# Side-chain substitutions in a minibinder against a DUF1871 protein

The target was a DUF1871 domain-containing protein from Bacillales: MDTQQMNLALVAVLQEWDPFKIGWDLYEPEIADTVVAIRDLDDPKELAEKIKSIYEFAFDESVQMEKCLEVAQQLLIIKNDASCSI

The starting design was a 92-residue minibinder: MTFKEQYIDWRKRAKTDPDGVKDELLSLVKAGNASERERRIIFYVLVAALAVKMGISFEEALEIVKKFLNIGDDVYGISGEILEKLAEELLN

This is the structural model for those sequences.
Amino acid sequence: MDTQQMNLALVAVLQEWDPFKIGWDLYEPEIADTVVAIRDLDDPKELAEKIKSIYEFAFDESVQMEKCLEVAQQLLIIKNDASCSI
Amino acid sequence: MTFKEQYIDWRKRAKTDPDGVKDELLSLVKAGNASERERRIIFYVLVAALAVKMGISFEEALEIVKKFLNIGDDVYGISGEILEKLAEELLN
């Protein structure tokens, strides 16, 4: 899986996630920031904390860490599969 | 209106009336009262407005803005002057 295909898969997961239930197309900035963040983060907890900060800062509303951890794990599965030649 | 509701409203209006939302946000920036959170939100709404006007994706517009304003992936601390340049030079 090349980088563009990986990014499209990451975006699809984040669009479906919709943590505030406002619609898949209202998170473009937060999704872009998350895709950038995953480049340098491989630990699920660190990525989940970054996602939490991105979304809470933008919307001024809490997101549960458990939800952030669940989506972070899904994103890291995609990232790890992209780097794996199986 | 809550901050979340205001952000969502601006995001929706960027898609239907990008020039109108740009003028409103430029006025808010020039008033000088925008917090760091507000400036970041305004930045993203202006980028979305640019994407609509150019007929391109948000990510493509974001890259154009980052190159034009010479800013990196770190969008924290965006100044009101940067927002004025974005609105006046890219969206006019």

The site combined acidic side chains (D25, E28, E30, D33, D60, E61) with nonpolar ones, including F20, I22, L26, P29 and the stretch F57, A58, F59. The binder met it mainly with helices 1 and 3, helped by helix 4 and a loop. All structures and outcomes here were computed, and none has been tested experimentally.

## 1. F58N and E59R

Together, F58N and E59R were computed to be unfavorable. In the binder's helix 4, F58 had rested on target E28 and P29, while E59 only grazed V11 and A32. The variant could not be placed reliably on the target, so loss of the aromatic packing was only a possible explanation.

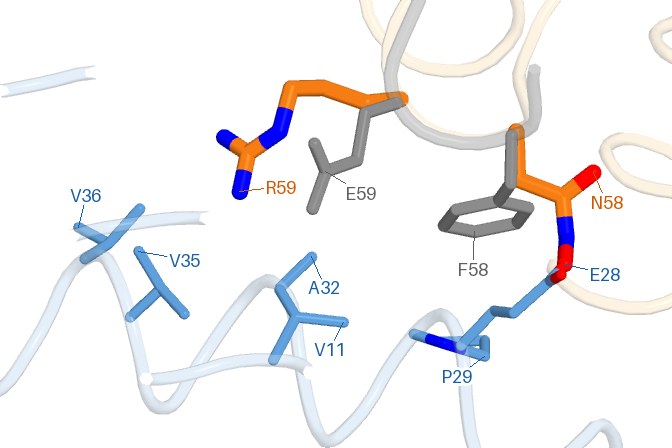
F58N and E59R near target V11, E28, P29 and A32, with old side chains in gray, new ones in orange and target residues in blue. In every panel, a dashed line is a polar contact in that particular model; the text goes by what most predictions agree on, which may be fewer bonds.

## 2. K4I, R37F and I41L

The modelled interaction got weaker with K4I, R37F and I41L. Binder K4, in helix 1, and R37, in helix 3, had formed salt bridges with target E61 and D60, and binder I41 had touched A58. Nonpolar replacements cannot pair with those acids, but without a dependable pose no single substitution could be blamed.

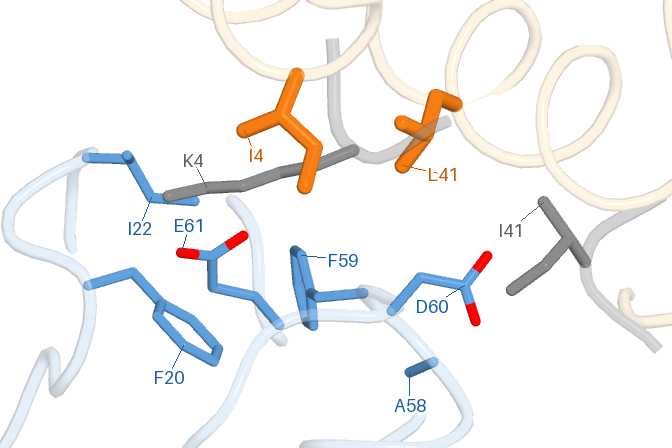
K4I and I41L beside target F20, A58, F59 and E61.

## 3. Y76K

Y76K was predicted to be tolerated, leaving the starting design as the parent sequence. The binder's loop tyrosine had leaned on target F57, whereas lysine found no lasting partner. That ring contact apparently contributed little in this background.

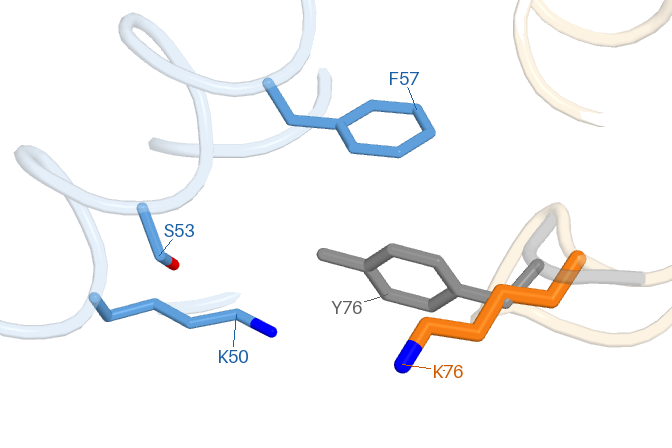
Y76K with target K50, S53 and F57.

## 4. R11K

The R11K variant was predicted to bind far more tightly and became the parent sequence. Both side chains reached from helix 1 to target L26, touching it and hydrogen-bonding to its backbone. Arginine had also contacted target P29 and paired with E28; the shorter lysine instead met target F59 and paired with E30. Binder F3 and Y7 gained packing too. With the charge unchanged, the benefit probably came from where it was placed.

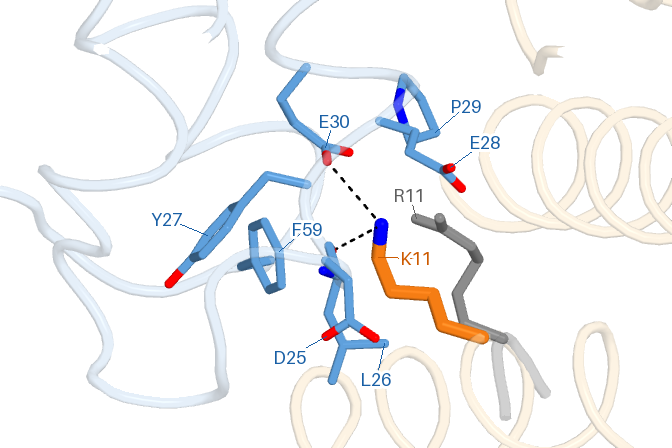
R11K among target L26, E28, P29, E30 and F59.

## 5. R37N

R37N left the modelled interaction essentially unchanged and was not kept. Arginine had hydrogen-bonded to the backbone of target F57 and paired with D60, while asparagine merely brushed F57. Those contacts seemed dispensable, perhaps because water competes well for surface polar groups.

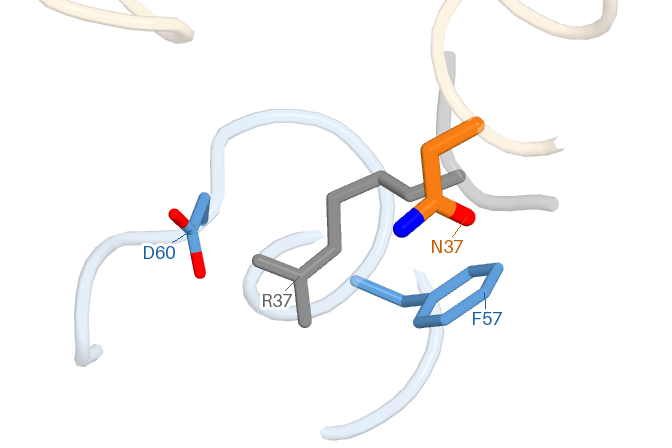
R37N next to target F57 and D60.

## 6. Y7K and I8M

Combining Y7K with I8M was predicted to be severely damaging. In helix 1, Y7 had hydrogen-bonded to target E30 and lain against A58 and F59, while binder I8 touched I22. No trustworthy pose emerged. Losing the tyrosine's ring and hydroxyl was a plausible cause, though inseparable from the effect of methionine.

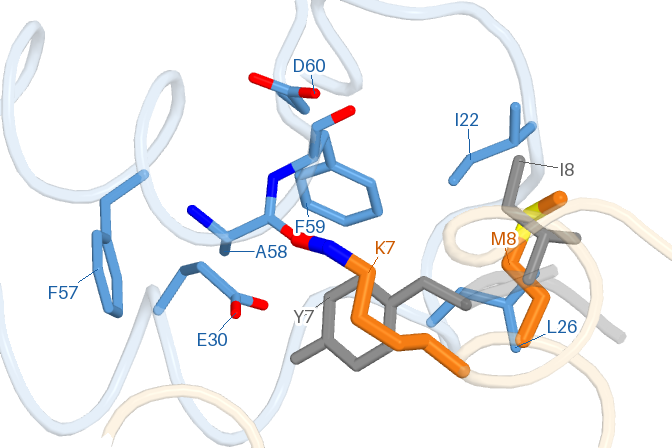
Y7K and I8M with target I22, E30, A58 and F59.

## 7. F58H

With F58H, the binder was predicted to bind more weakly. Histidine still lay against target E28 and P29 but did not reach A32 as phenylalanine had, and binder F3 lost contact with target F59. The proline and alanine here probably suited the larger, less polar ring.

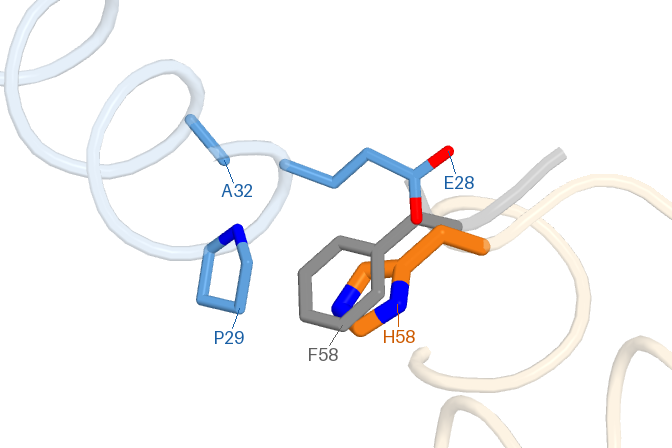
F58H against target E28, P29 and A32.

## 8. E59A

E59A was computed to be about neutral, so the parent sequence stayed. This helix 4 glutamate had only skimmed target A32, and alanine made no persistent contact. There was apparently little to lose by trimming it.

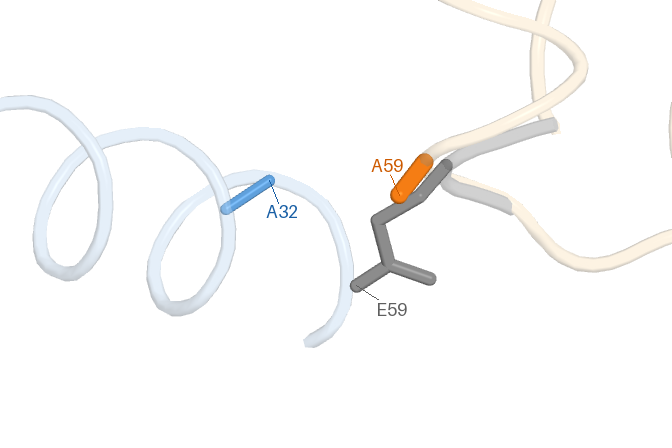
E59A near target A32.

## 9. K4N, K15Y and R37K

The set K4N, K15Y and R37K was computed to be unfavorable. Binder N4 hydrogen-bonded to the backbone of target A58 and F59, but gave up lysine's packing on F20 and salt bridge with E61. Binder Y15 replaced a salt bridge to target E28 with a hydrogen bond, while K37 retained most of arginine's contacts. Removing positive charge from helix 1, opposite an acidic surface, may have outweighed the new bonds.

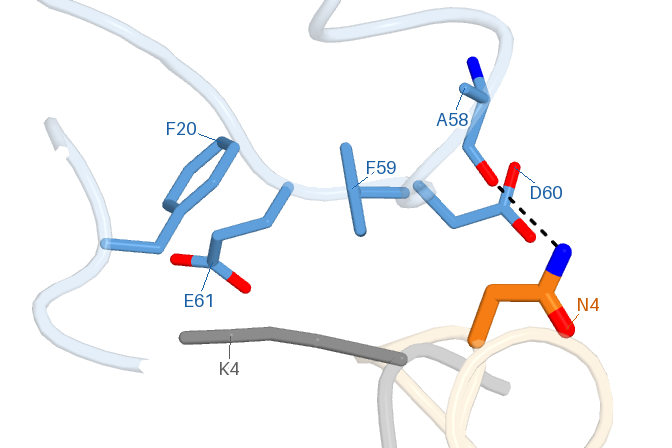
K4N with target F20, A58, F59, D60 and E61.

## 10. I41V and E59F

The modelled interaction got much stronger with I41V and E59F, and both were carried forward. Valine preserved isoleucine's contact with target A58. The new phenylalanine settled against target V11, E28, I31 and A32, a largely nonpolar patch that glutamate had scarcely reached. Elsewhere, binder D73 gained a salt bridge with target R39. Covering the patch seemed the likeliest source of the gain, although neither substitution was tried alone.

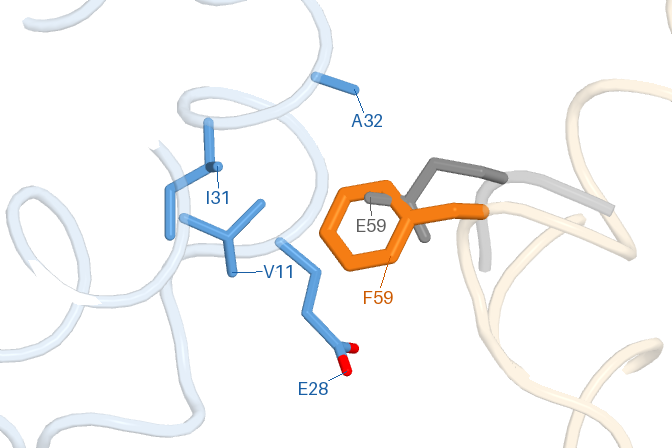
E59F with target V11, E28, I31 and A32.

## 11. R37E

R37E was computed to be strongly unfavorable. Glutamate still touched target F57 but lost the backbone hydrogen bond and the pairing with D60, and binder F3, K11 and V41 also lost packing. Since neutral asparagine had been tolerated here, the penalty more likely reflected a negative charge near target D60 than the absence of arginine.

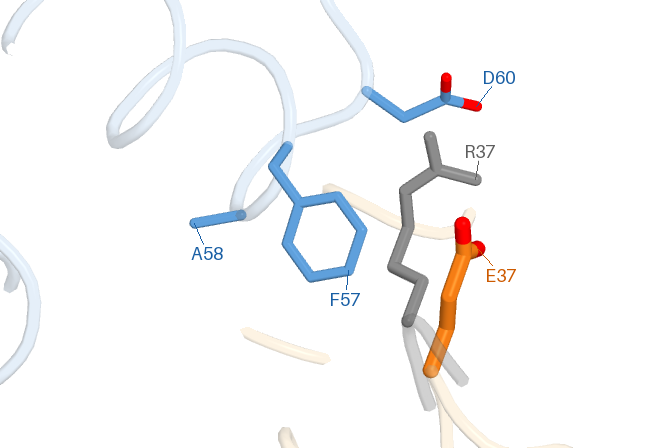
R37E beside target F57, A58 and D60.

## 12. F3Y and Y7F

The variant carrying F3Y and Y7F was predicted to bind far more weakly. Binder Y3 did not maintain the contact with target D60. Binder F7, lacking a hydroxyl, lost the hydrogen bond to target E30 and lay on P29 instead of A58 and F59. That hydroxyl may have helped position helix 1, though the one added at position 3 could also have disturbed it.

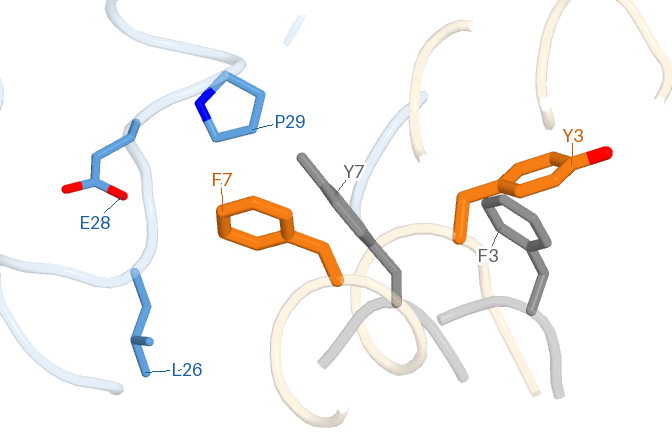
Y7F and F3Y near target L26, E28 and P29, with the old binder superposed on the new pose.

## 13. Y7W and R40N

Y7W with R40N was predicted to be highly damaging. Tryptophan touched target P29 and F59 without reproducing tyrosine's hydrogen bond to E30. In helix 3, asparagine stayed against target F57 but could not replace arginine's salt bridge with D33. Each substitution took a partner from a target carboxylate, and either could have contributed.

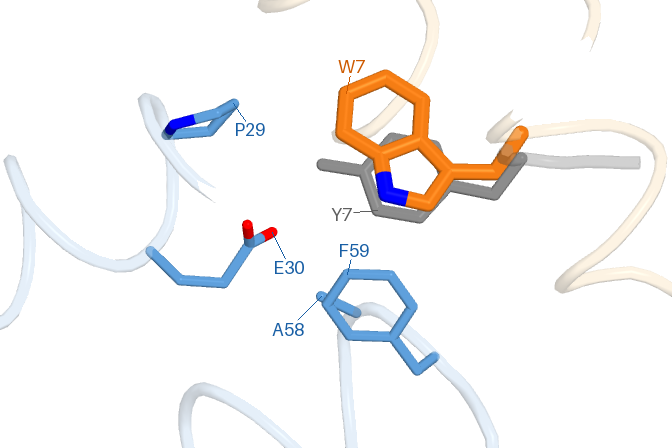
Y7W among target P29, E30, A58 and F59.

## 14. F3V, V41N and D73T

F3V, V41N and D73T were jointly predicted to be advantageous and entered the parent sequence. Binder V3 still touched target D60, and N41 exchanged packing on A58 for a hydrogen bond to its backbone. Binder T73 stayed on target V36 but gave up the salt bridge with R39. Meanwhile, binder K15 and R40 gained salt bridges with target D25 and E30, respectively, and binder Y76 hydrogen-bonded to target D33. This richer polar network may explain the gain, which could not be assigned to one substitution.

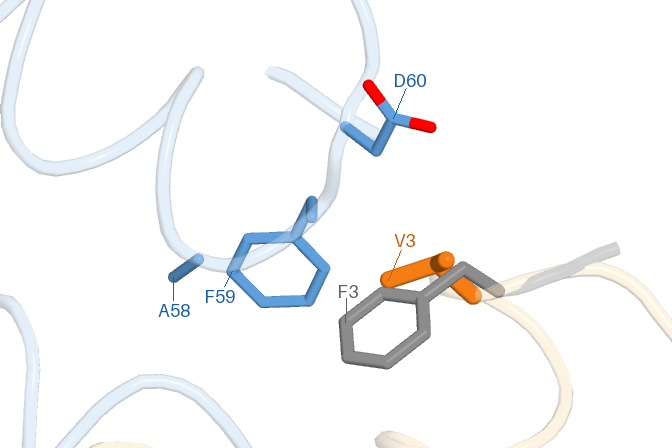
F3V near target A58, F59 and D60.

## 15. K11R and F59Q

Introducing K11R and F59Q weakened the modelled interaction. Arginine again paired with target E28 rather than E30, and this time it also lacked the hydrogen bond to L26. Glutamine only grazed target A32, vacating the patch that phenylalanine had covered. Both changes fitted the earlier preferences, but their shares of the loss were unresolved.

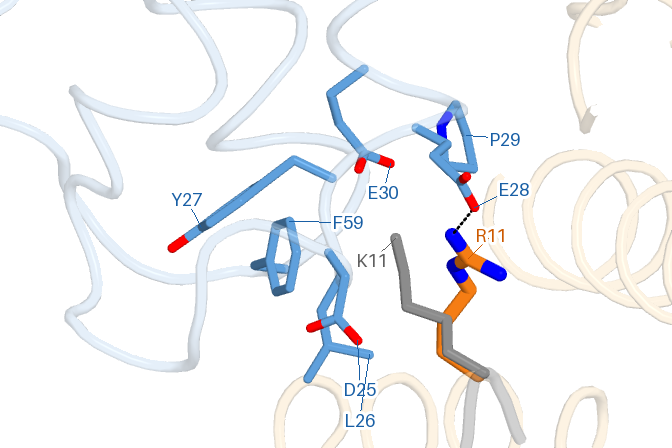
K11R with target L26, E28, P29 and E30.

## 16. R37H, F58D and L62V

With R37H, F58D and L62V, predicted binding was much weaker. Histidine hydrogen-bonded to the backbone of target F57 and A58 but did not pair with D60, and valine lost leucine's marginal contact with target A32. Aspartate put a negative charge close to target E28, which the neighboring binder F59 no longer touched. That repulsion was a reasonable suspect, though it was not isolated.

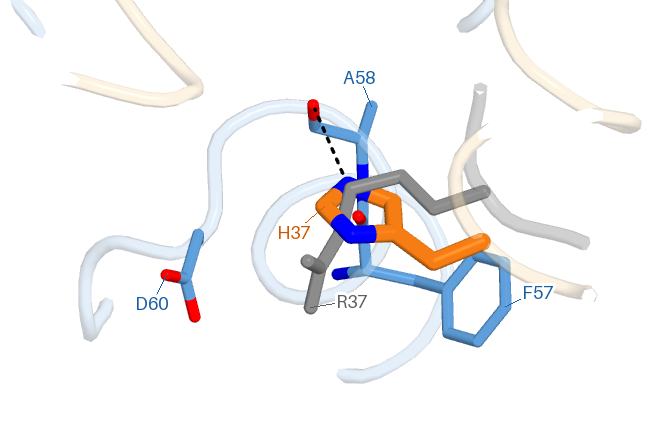
R37H alongside target F57, A58 and D60.

## 17. E36H, R40A and F58D

The combination of E36H, R40A and F58D was computed to be very unfavorable. Histidine loosened the contact of helix 3 with target F57, and alanine removed the salt bridges to target E30 and D33. Aspartate again sat near target E28, while binder F59 came away from target V11, E28 and I31. Poorer charge matching and lost nonpolar packing probably both mattered.

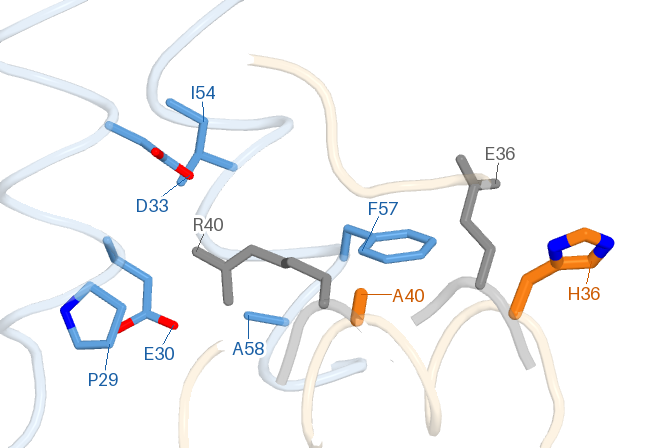
R40A and E36H with target E30, D33, I54 and F57.

## The best design and what the predictions favored

Variant 14 was the best overall. It differed from the start by F3V, R11K, I41N, E59F and D73T, had a confidently modelled interface, and was predicted to bind far more tightly than the starting design.

Its sequence was: MTVKEQYIDWKKRAKTDPDGVKDELLSLVKAGNASERERRNIFYVLVAALAVKMGISFFEALEIVKKFLNIGTDVYGISGEILEKLAEELLN

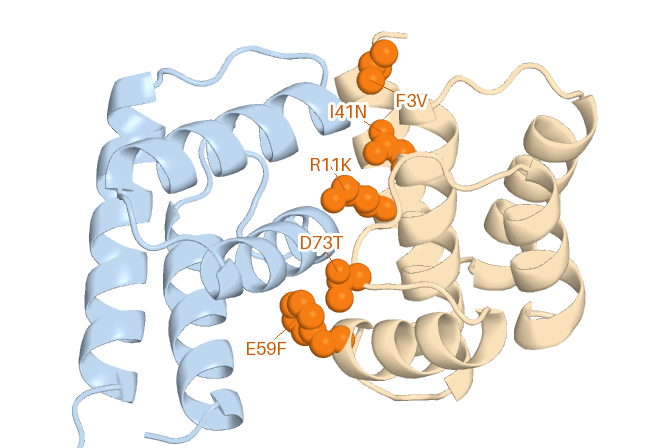
The final complex, with the target in pale blue, the binder in pale orange and side chains that differ from the start as orange spheres.

The predictions favored a binder that supplied well-placed partners for the target's acids, especially E30. Lysine was preferred to arginine at binder position 11. Tyrosine at 7, arginine at 40 and lysines at 4 and 15 also appeared worth keeping, although that evidence came from combined substitutions.

On helix 4, the predictions favored phenylalanine at 58, over target P29, and at 59, against target V11, I31 and A32. Asparagine at binder position 41, bonded to the backbone of target A58, belonged to the best combination. Binder positions 37 and 76 were more forgiving, accepting asparagine and lysine in the backgrounds tested.

The changes to avoid were a negative charge at binder position 37 or, probably, 58, where it would face target D60 or E28, and polar replacements for the helix 4 phenylalanines.